Side-chain requirements of a nanobody interface with a clostridial FeoA domain

An isoleucine on a β-strand lies at the centre of the site considered here on the target, a FeoA domain protein from Clostridium. The binder is a nanobody of 126 residues, and each chain is numbered sequentially as shown. All structures and effects on binding are computed rather than measured, and they may be mistaken.

Target sequence: MECRGFGRRKRGNRGNRFKGMPLNLATRGTRVRIECIMGNENIVIRLKEMGLINGKIISIAKNDVGSLILGLDDSRIILARGMASKILVSEI

Starting nanobody: DVQLVESGGGLVQAGGSLRVSCAASGRTSSVRTAGWFRQAPGKEREFVAAINLSGDRTYYADSVKGRFTISRDSAKNTVYLQMNSLKPEDTAVYYCAAIKAAVIEAPDMRDYADYWGQGTQVTVSS

A model of the two together, with the target as the first chain:
Amino acid sequence: MECRGFGRRKRGNRGNRFKGMPLNLATRGTRVRIECIMGNENIVIRLKEMGLINGKIISIAKNDVGSLILGLDDSRIILARGMASKILVSEI
Amino acid sequence: DVQLVESGGGLVQAGGSLRVSCAASGRTSSVRTAGWFRQAPGKEREFVAAINLSGDRTYYADSVKGRFTISRDSAKNTVYLQMNSLKPEDTAVYYCAAIKAAVIEAPDMRDYADYWGQGTQVTVSS
Repeated sequence: MECRGFGRRKRGNRGNRFKGMPLNLATRGTRVRIECIMGNENIVIRLKEMGLINGKIISIAKNDVGSLILGLDDSRIILARGMASKILVSEI
Repeated sequence: DVQLVESGGGLVQAGGSLRVSCAASGRTSSVRTAGWFRQAPGKEREFVAAINLSGDRTYYADSVKGRFTISRDSAKNTVYLQMNSLKPEDTAVYYCAAIKAAVIEAPDMRDYADYWGQGTQVTVSS
């Protein structure tokens, strides 16, 4: 999974396509889109197995001091904060 | 609307093996994770093992890794905990839990369990 640009600079600076925030910082009660997943191949595979892939829209049901609870389609995912920090999202 | 019934507990000598089972009934299609917890007298209920029902990924407490194996039989809606190399400190009431969420890691699963069984006693003698 790639969070890096491939050196594509259309206007002297790369656009804001890499802008986003770590999922573990997302506000409870909001919806976010997964922009990219940082980390090694093992992290990416584990997250993809659960349906956490680029472009997916998820909701934030709980985000406090413990694990995050995410809404994905009609199901929920409990995700440790360390893994959530590997996922960059944008608010919708 | 989900009922969990544990069975298979009993008395076993240290170093022995025992398998406990958790049969689920009711509206089980919403359950995404099943697990085992245990509670010794005077202690809080603690995590033992869990399994994600979608991909069979398993998680274990450090104290049981290499000795216990969680598995399931989807046709019977049953989850098993095979306990090998049992020690007196494994003595506890073992509880089955069901969670309506997929769990990627296991750190605080107790707080998210939606359904609990009534427990089955496991006693390991010296």

That isoleucine is target Ile78. The binder's CDR3 loop runs alongside it, with Ala102 and Ile104 making backbone hydrogen bonds to the strand. Target helices present nonpolar Leu47, Met50 and Met83 and charged Arg46 and Glu49, the last two within reach of CDR2. Each mutant is built on, and compared with, the best design so far, called the reference.

The modelled complex of the target and the binder bearing Arg32Lys and Arg57Ser is likely about as tight as the starting one. In CDR1, Arg32 grazes target Ser75, while lysine has no lasting contact. In CDR2, Arg57 forms a salt bridge with target Glu49 but lies against the like-charged target Arg46. Serine hydrogen-bonds to Glu49, so lost attraction and relieved repulsion may cancel. The reference is unchanged.

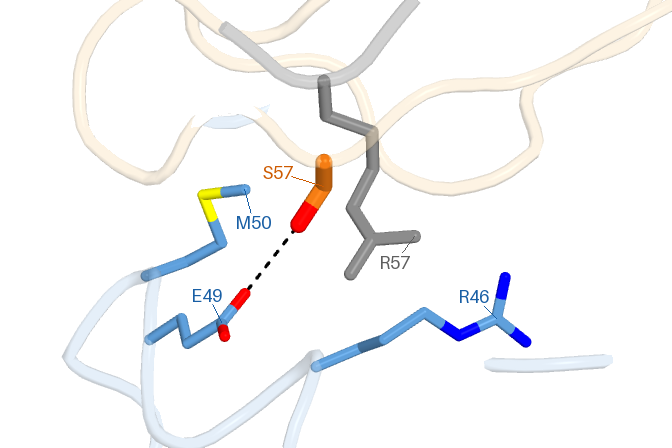
Arg57Ser near target Arg46, Glu49 and Met50, with the old side chain in gray, the new one in orange and target residues in blue. The close-ups each come from a single predicted structure, whose polar contacts are dashed; only those that persist from model to model count as bonds in the text.

The mutant combining Arg57Ser and Ala102Leu, modelled with the target, is seemingly a stronger binder. Ser57 again bonds to target Glu49. Leu102 keeps the backbone hydrogen bonds to target Arg76 and Ile78 and adds packing against Met50 and Ile77, although binder Ile104 loses touch with target Met83. Leucine plausibly covers nonpolar surface that alanine cannot reach, but it is not tested alone. Both mutations enter the reference.

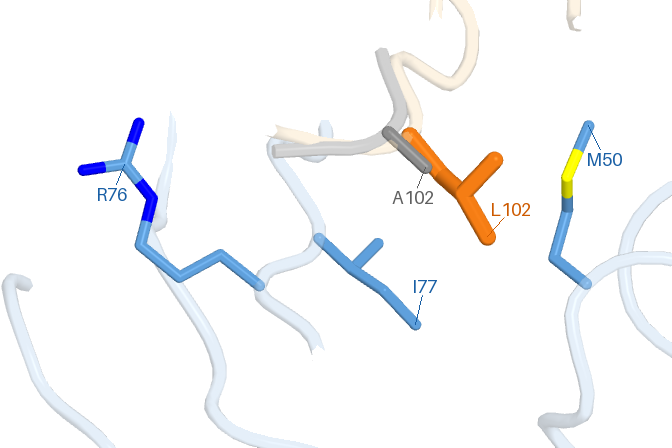
Ala102Leu with target Met50, Arg76 and Ile77.

It seems from the prediction that Arg32Lys and Glu105Asp, placed in the reference, favor binding. Lys32 again gives up the faint contact with target Ser75. In CDR3, the shorter Asp105 stays against target Met83 but loses the glutamate's salt bridge to target Arg46. These contacts do not explain the gain. Both mutations are carried forward.

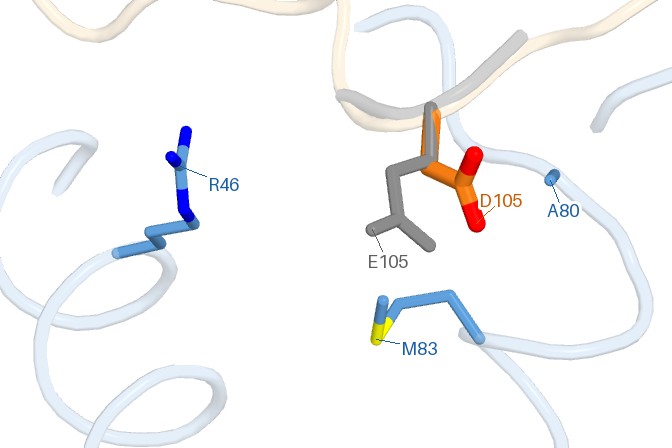
Glu105Asp with target Arg46, Ala80 and Met83.

The CDR3 mutations Ile104Val, Pro107Glu and Asp108Leu are together predicted to be strongly affinity-enhancing. Asp108 hydrogen-bonds to target Ser67, whereas leucine rests against Ser67, Ile78, Leu79 and Ala80. Val104 keeps most of the isoleucine's contacts, losing target Ile77 and a backbone bond to Ala80, and position 107 only brushes Ala80 either way. Nearby, binder Asp105 gains packing and a hydrogen bond at Ala80, binder Tyr112 trades a bond to target Lys62 for one to Ser67, and binder Asn52 eases off target Met50. Burial of the nonpolar strand by leucine is a reasonable explanation, though the credit cannot be divided. All three mutations are kept.

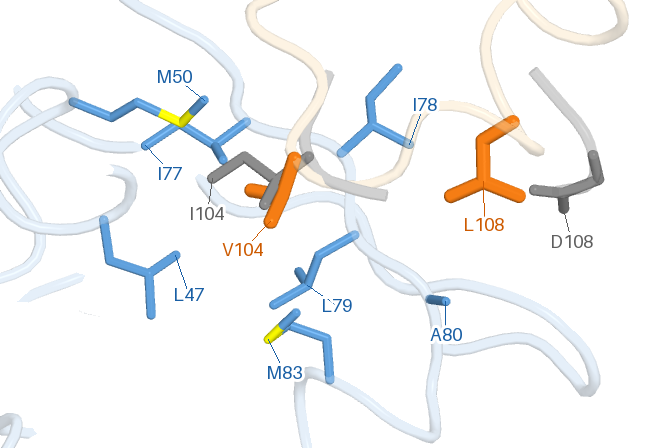
Ile104Val and Asp108Leu with target Leu47, Met50, Ile77 to Ala80, and Met83.

With Asp105Arg, the binder is expected to grip the target far worse. Aspartate accepts a hydrogen bond from the backbone of target Ala80 and sits against Ala80 and Met83, whereas the arginine mutant cannot be placed reliably on the target. A long, positive side chain cannot accept that bond and may not fit the space. Asp105 stays.

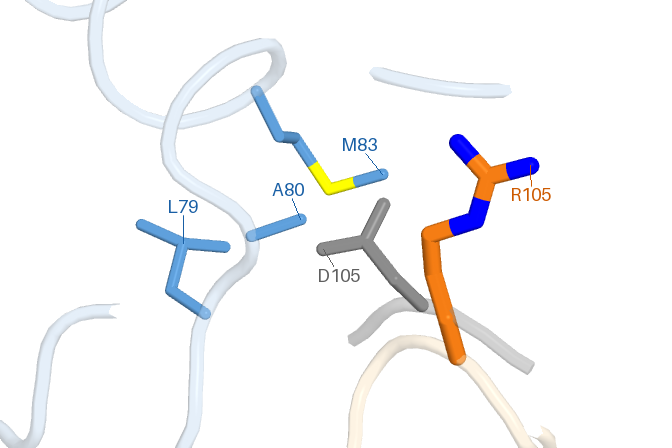
Asp105Arg with target Leu79, Ala80 and Met83.

Val103Ile greatly weakens predicted binding. Both side chains at this CDR3 position lie against target Ile78, so the contacts leave the loss unexplained. The extra methyl group may be hard to accommodate between two binder residues that pair with the target strand. Valine is retained.

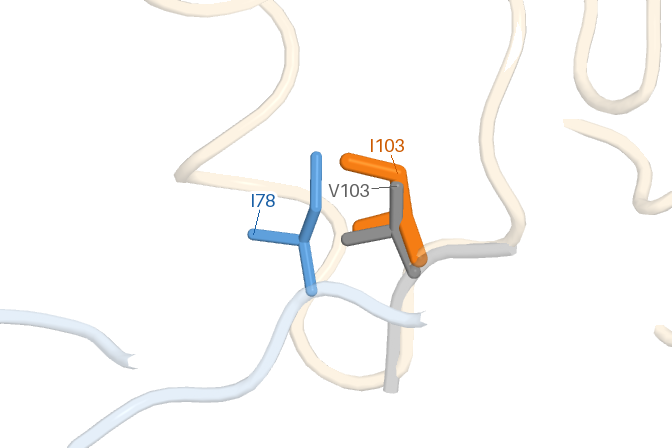
Val103Ile beside target Ile78.

The complex formed with the binder bearing Ser57Thr and Tyr112Gly is predicted to be far looser than with the reference. Before mutation, Ser57 hydrogen-bonds to target Glu49, while Tyr112 in CDR3 bonds to target Ser67 and covers Ser67 and Ile78. Afterwards, no dependable arrangement emerges. Glycine removes the ring and makes the loop more flexible, a likely cause, though the threonine may contribute. Neither is kept.

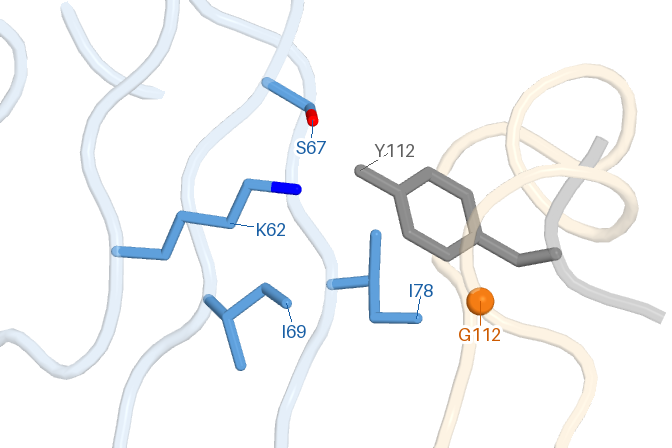
Tyr112Gly with target Lys62, Ser67, Ile69 and Ile78.

The Asn52Lys mutant, modelled in complex, appears to be a stronger binder. This CDR2 asparagine only skims target Met50, while lysine packs against it and hydrogen-bonds to the backbone of target Glu49. Lysine seems to suit this helix because its long aliphatic stem can lie on the methionine while its amine reaches a carbonyl. This mutant becomes the reference.

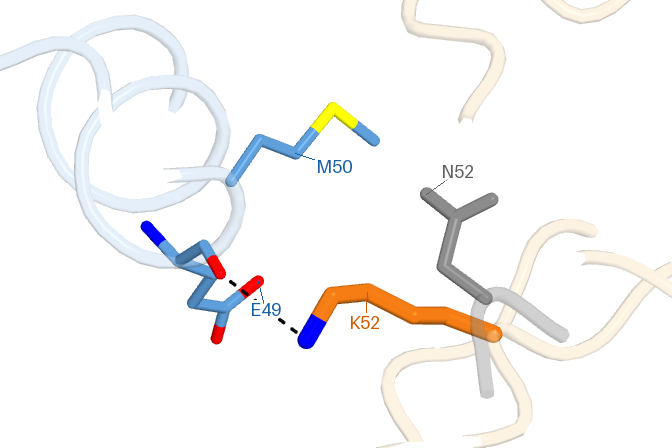
Asn52Lys with target Glu49 and Met50.

It seems that Lys52Glu and Tyr59Phe, placed in the reference, are highly unfavorable to computed binding. Glu52 loses the bond to the backbone of target Glu49 and scarcely reaches Met50. Position 59, also in CDR2, leans on target Arg46 with or without its hydroxyl. Elsewhere, binder Ser57 loses its bond to Glu49, and binder Leu108 and Tyr112 lose packing on target Ile78 and Ser67, respectively. A carboxylate cannot donate to a carbonyl and may be repelled by Glu49, but the two mutations are not separated. Both are discarded.

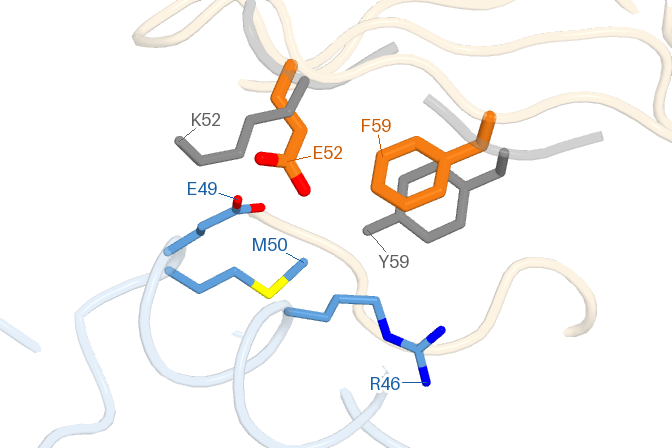
Lys52Glu and Tyr59Phe with target Arg46, Glu49 and Met50.

Asp105Glu is predicted to be affinity-neutral. Glutamate preserves the hydrogen bond to the backbone of target Ala80 and the packing on Ala80 and Met83, and also reaches Leu79. Meanwhile, binder Leu108 leaves target Ser67, and binder Tyr112 leaves target Ile69. Either acid apparently serves in this setting, which cautions against attributing the earlier gain to Glu105Asp alone. The reference keeps aspartate.

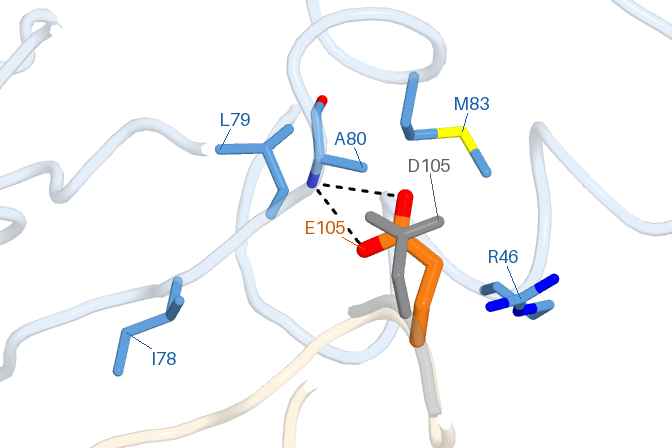
Asp105Glu with target Arg46, Ile78, Leu79, Ala80 and Met83.

With Leu102Arg, the binder is predicted to hold the target far less well. Leucine lies against target Met50 and Ile77 while its backbone pairs with the strand, and the arginine mutant finds no convincing binding mode. The probable cost is that of forcing a charge into a nonpolar patch. Leu102 remains.

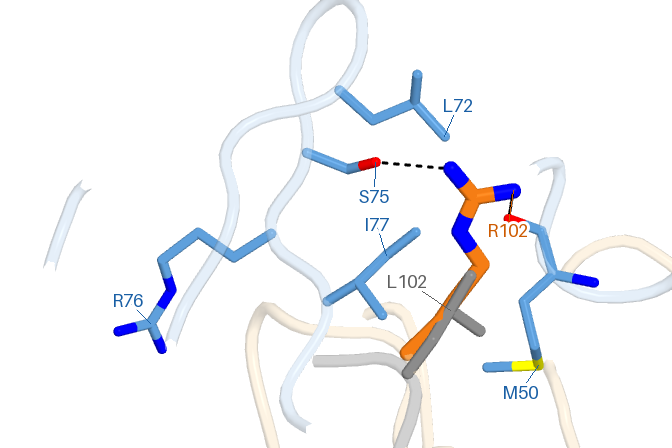
Leu102Arg with target Met50, Leu72, Ser75, Arg76 and Ile77.

Ala101Gln with Leu108Phe sharply weakens modelled binding. In the reference CDR3, Ala101 sits against target Arg76 and Ile78, and Leu108 against target Ser67 and Ile78 to Ala80. The mutant's position on the target is uncertain. Both replacements are larger, so either could crowd the loop away from the strand, and neither is adopted.

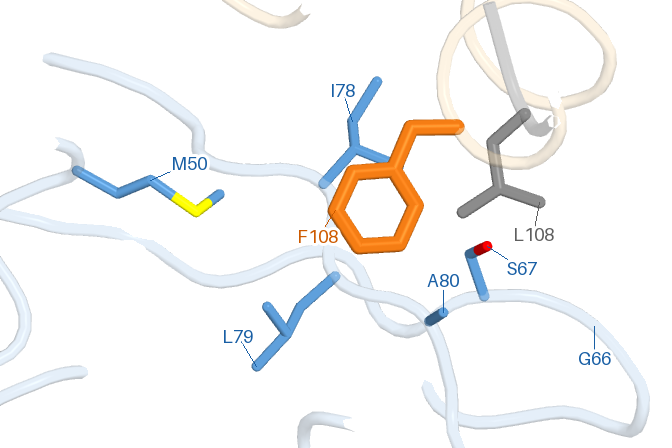
Leu108Phe with target Met50, Gly66, Ser67 and Ile78 to Ala80.

The modelled complex bearing Ala34Tyr, Gly55Thr and Ala106Pro, in CDR1, CDR2 and CDR3 respectively, is likely looser than the reference complex. None of the original residues contacts the target consistently, nor does Tyr34, while Thr55 grazes target Glu49 and Pro106 grazes target Arg46. Binder Tyr59 gains a hydrogen bond to Glu49 and binder Val104 reaches Arg46. However, binder Leu108 and Tyr112 both lose packing on target Ser67, and Leu108 also leaves target Ile78. This suggests an indirect shift in how CDR3 is seated. The reference stands.

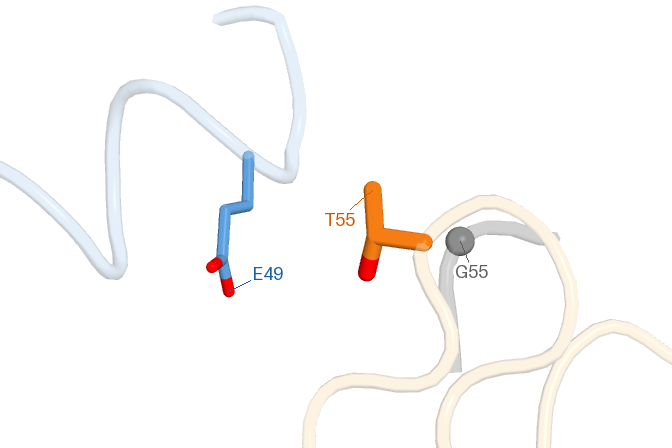
Gly55Thr beside target Glu49.

The mutant with Tyr59Val, Val104Arg and Leu108Ile is, as modelled, a much weaker binder. In the reference, Tyr59 meets target Arg46, Val104 nestles against target Leu47, Leu79 and Met83, and Leu108 covers the strand. The mutant yields no trustworthy complex. Arginine in the valine's hydrophobic site is the most obvious suspect, although the lost ring at 59 and altered branching at 108 could also matter. None is carried forward.

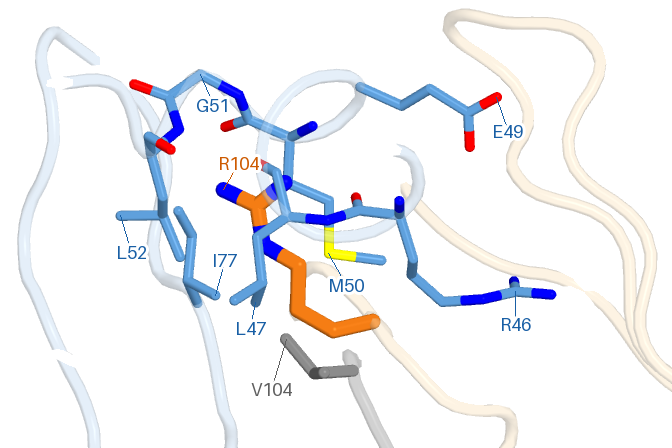
Val104Arg, laid onto the earlier design's pose, with target Arg46, Leu47, Glu49, Met50, Gly51, Leu52 and Ile77.

It seems that Tyr112Val is unfavorable to predicted binding. In the current reference, tyrosine hydrogen-bonds to target Lys62 and Ser67 and packs against Ser67, Ile69 and Ile78. Valine keeps only the Ile78 contact, and binder Leu108 loses its own contact with that residue. The position appears to benefit from a broad ring with a polar tip, and tyrosine is kept.

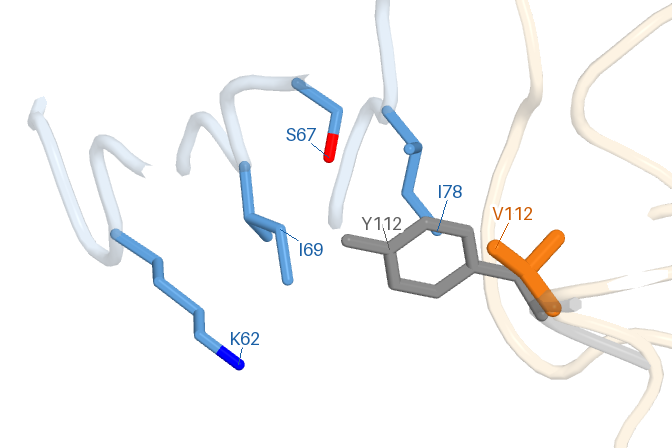
Tyr112Val with target Lys62, Ser67, Ile69 and Ile78.

Asp105Lys is computed to be severely affinity-reducing. Where aspartate engages target Ala80 and Met83, lysine leaves the binder without a credible placement. Like arginine, it cannot accept the hydrogen bond from the Ala80 backbone. With both acids tolerated and both bases disfavored, charge or bonding ability probably matters more here than exact length. Asp105 is again retained.

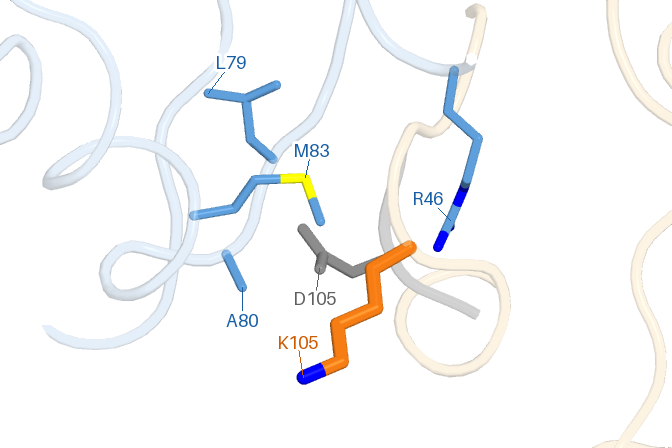
Asp105Lys with target Arg46, Leu79, Ala80 and Met83.

With Leu108Pro and Tyr112Trp, the binder is expected to grip the target much more weakly. Leu108 and Tyr112 jointly cover target Ser67 and Ile78, but the mutant's contacts cannot be assigned with confidence. Proline constrains the backbone and has less reach than leucine, while tryptophan is bulkier than tyrosine and lacks its hydroxyl. Either could be responsible, and both are set aside.

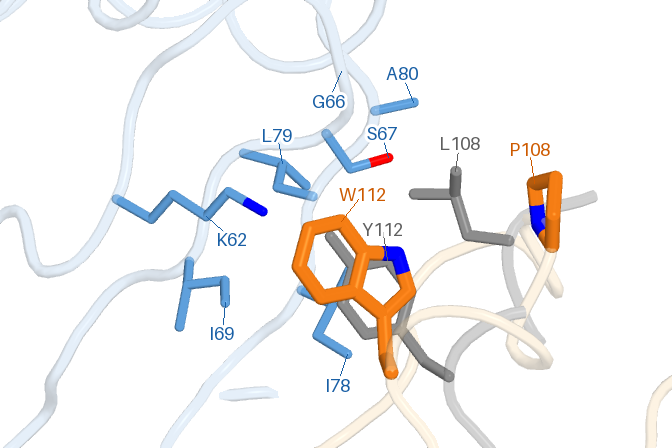
Tyr112Trp and Leu108Pro with target Lys62, Gly66, Ser67, Ile69 and Ile78 to Ala80.

Val103Ile with Arg110Leu weakens predicted binding. Position 103 still touches target Ile78, and position 110 in CDR3 has no persistent contact before or after. Binder Tyr59 gains contact with target Met50, while binder Tyr112 loses target Ile69. These small changes offer no clear explanation, but the direction agrees with that of Val103Ile alone. The reference is unchanged.

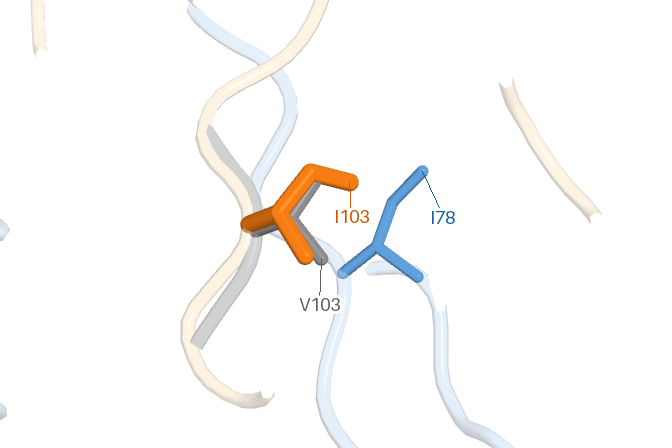
Val103Ile with target Ile78.

The best design overall is therefore the reference established by Asn52Lys, which is predicted to bind far better than the starting nanobody, through a confidently modelled interface. It carries Arg32Lys, Asn52Lys, Arg57Ser, Ala102Leu, Ile104Val, Glu105Asp, Pro107Glu and Asp108Leu.

Final nanobody: DVQLVESGGGLVQAGGSLRVSCAASGRTSSVKTAGWFRQAPGKEREFVAAIKLSGDSTYYADSVKGRFTISRDSAKNTVYLQMNSLKPEDTAVYYCAAIKALVVDAELMRDYADYWGQGTQVTVSS

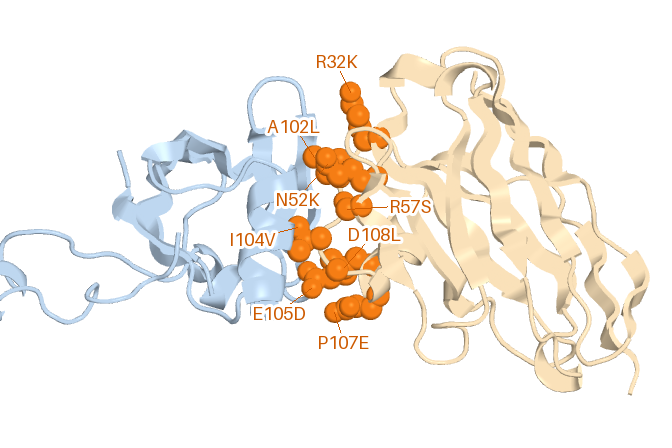
The whole final complex, with the target in pale blue, the binder in pale orange and the side chains that differ from the start as orange spheres.

The predictions favor a binder whose CDR3 pairs its backbone with the target strand at Arg76 and Ile78 and covers the surrounding surface with closely fitted nonpolar side chains. In the binder, these are alanine at 101, leucine at 102 and 108, and valine at 103 and 104, although several of these choices are tested only in combination. Around this core, the models prefer an acid at 105 to accept a hydrogen bond from target Ala80, and tyrosine at 112 to span target Lys62, Ser67 and Ile78. In CDR2, they favor lysine at 52 against target Glu49 and Met50, with Ser57 and Tyr59 as accompanying contacts.

The same predictions argue against positive charge at binder positions 102 and 105, and probably 104, against enlarging Val103 even to isoleucine, and against removing the ring at 112. With less certainty, since the mutations come in combinations, they also disfavor an acid at 52, extra bulk at 101 or 108, and proline at 108.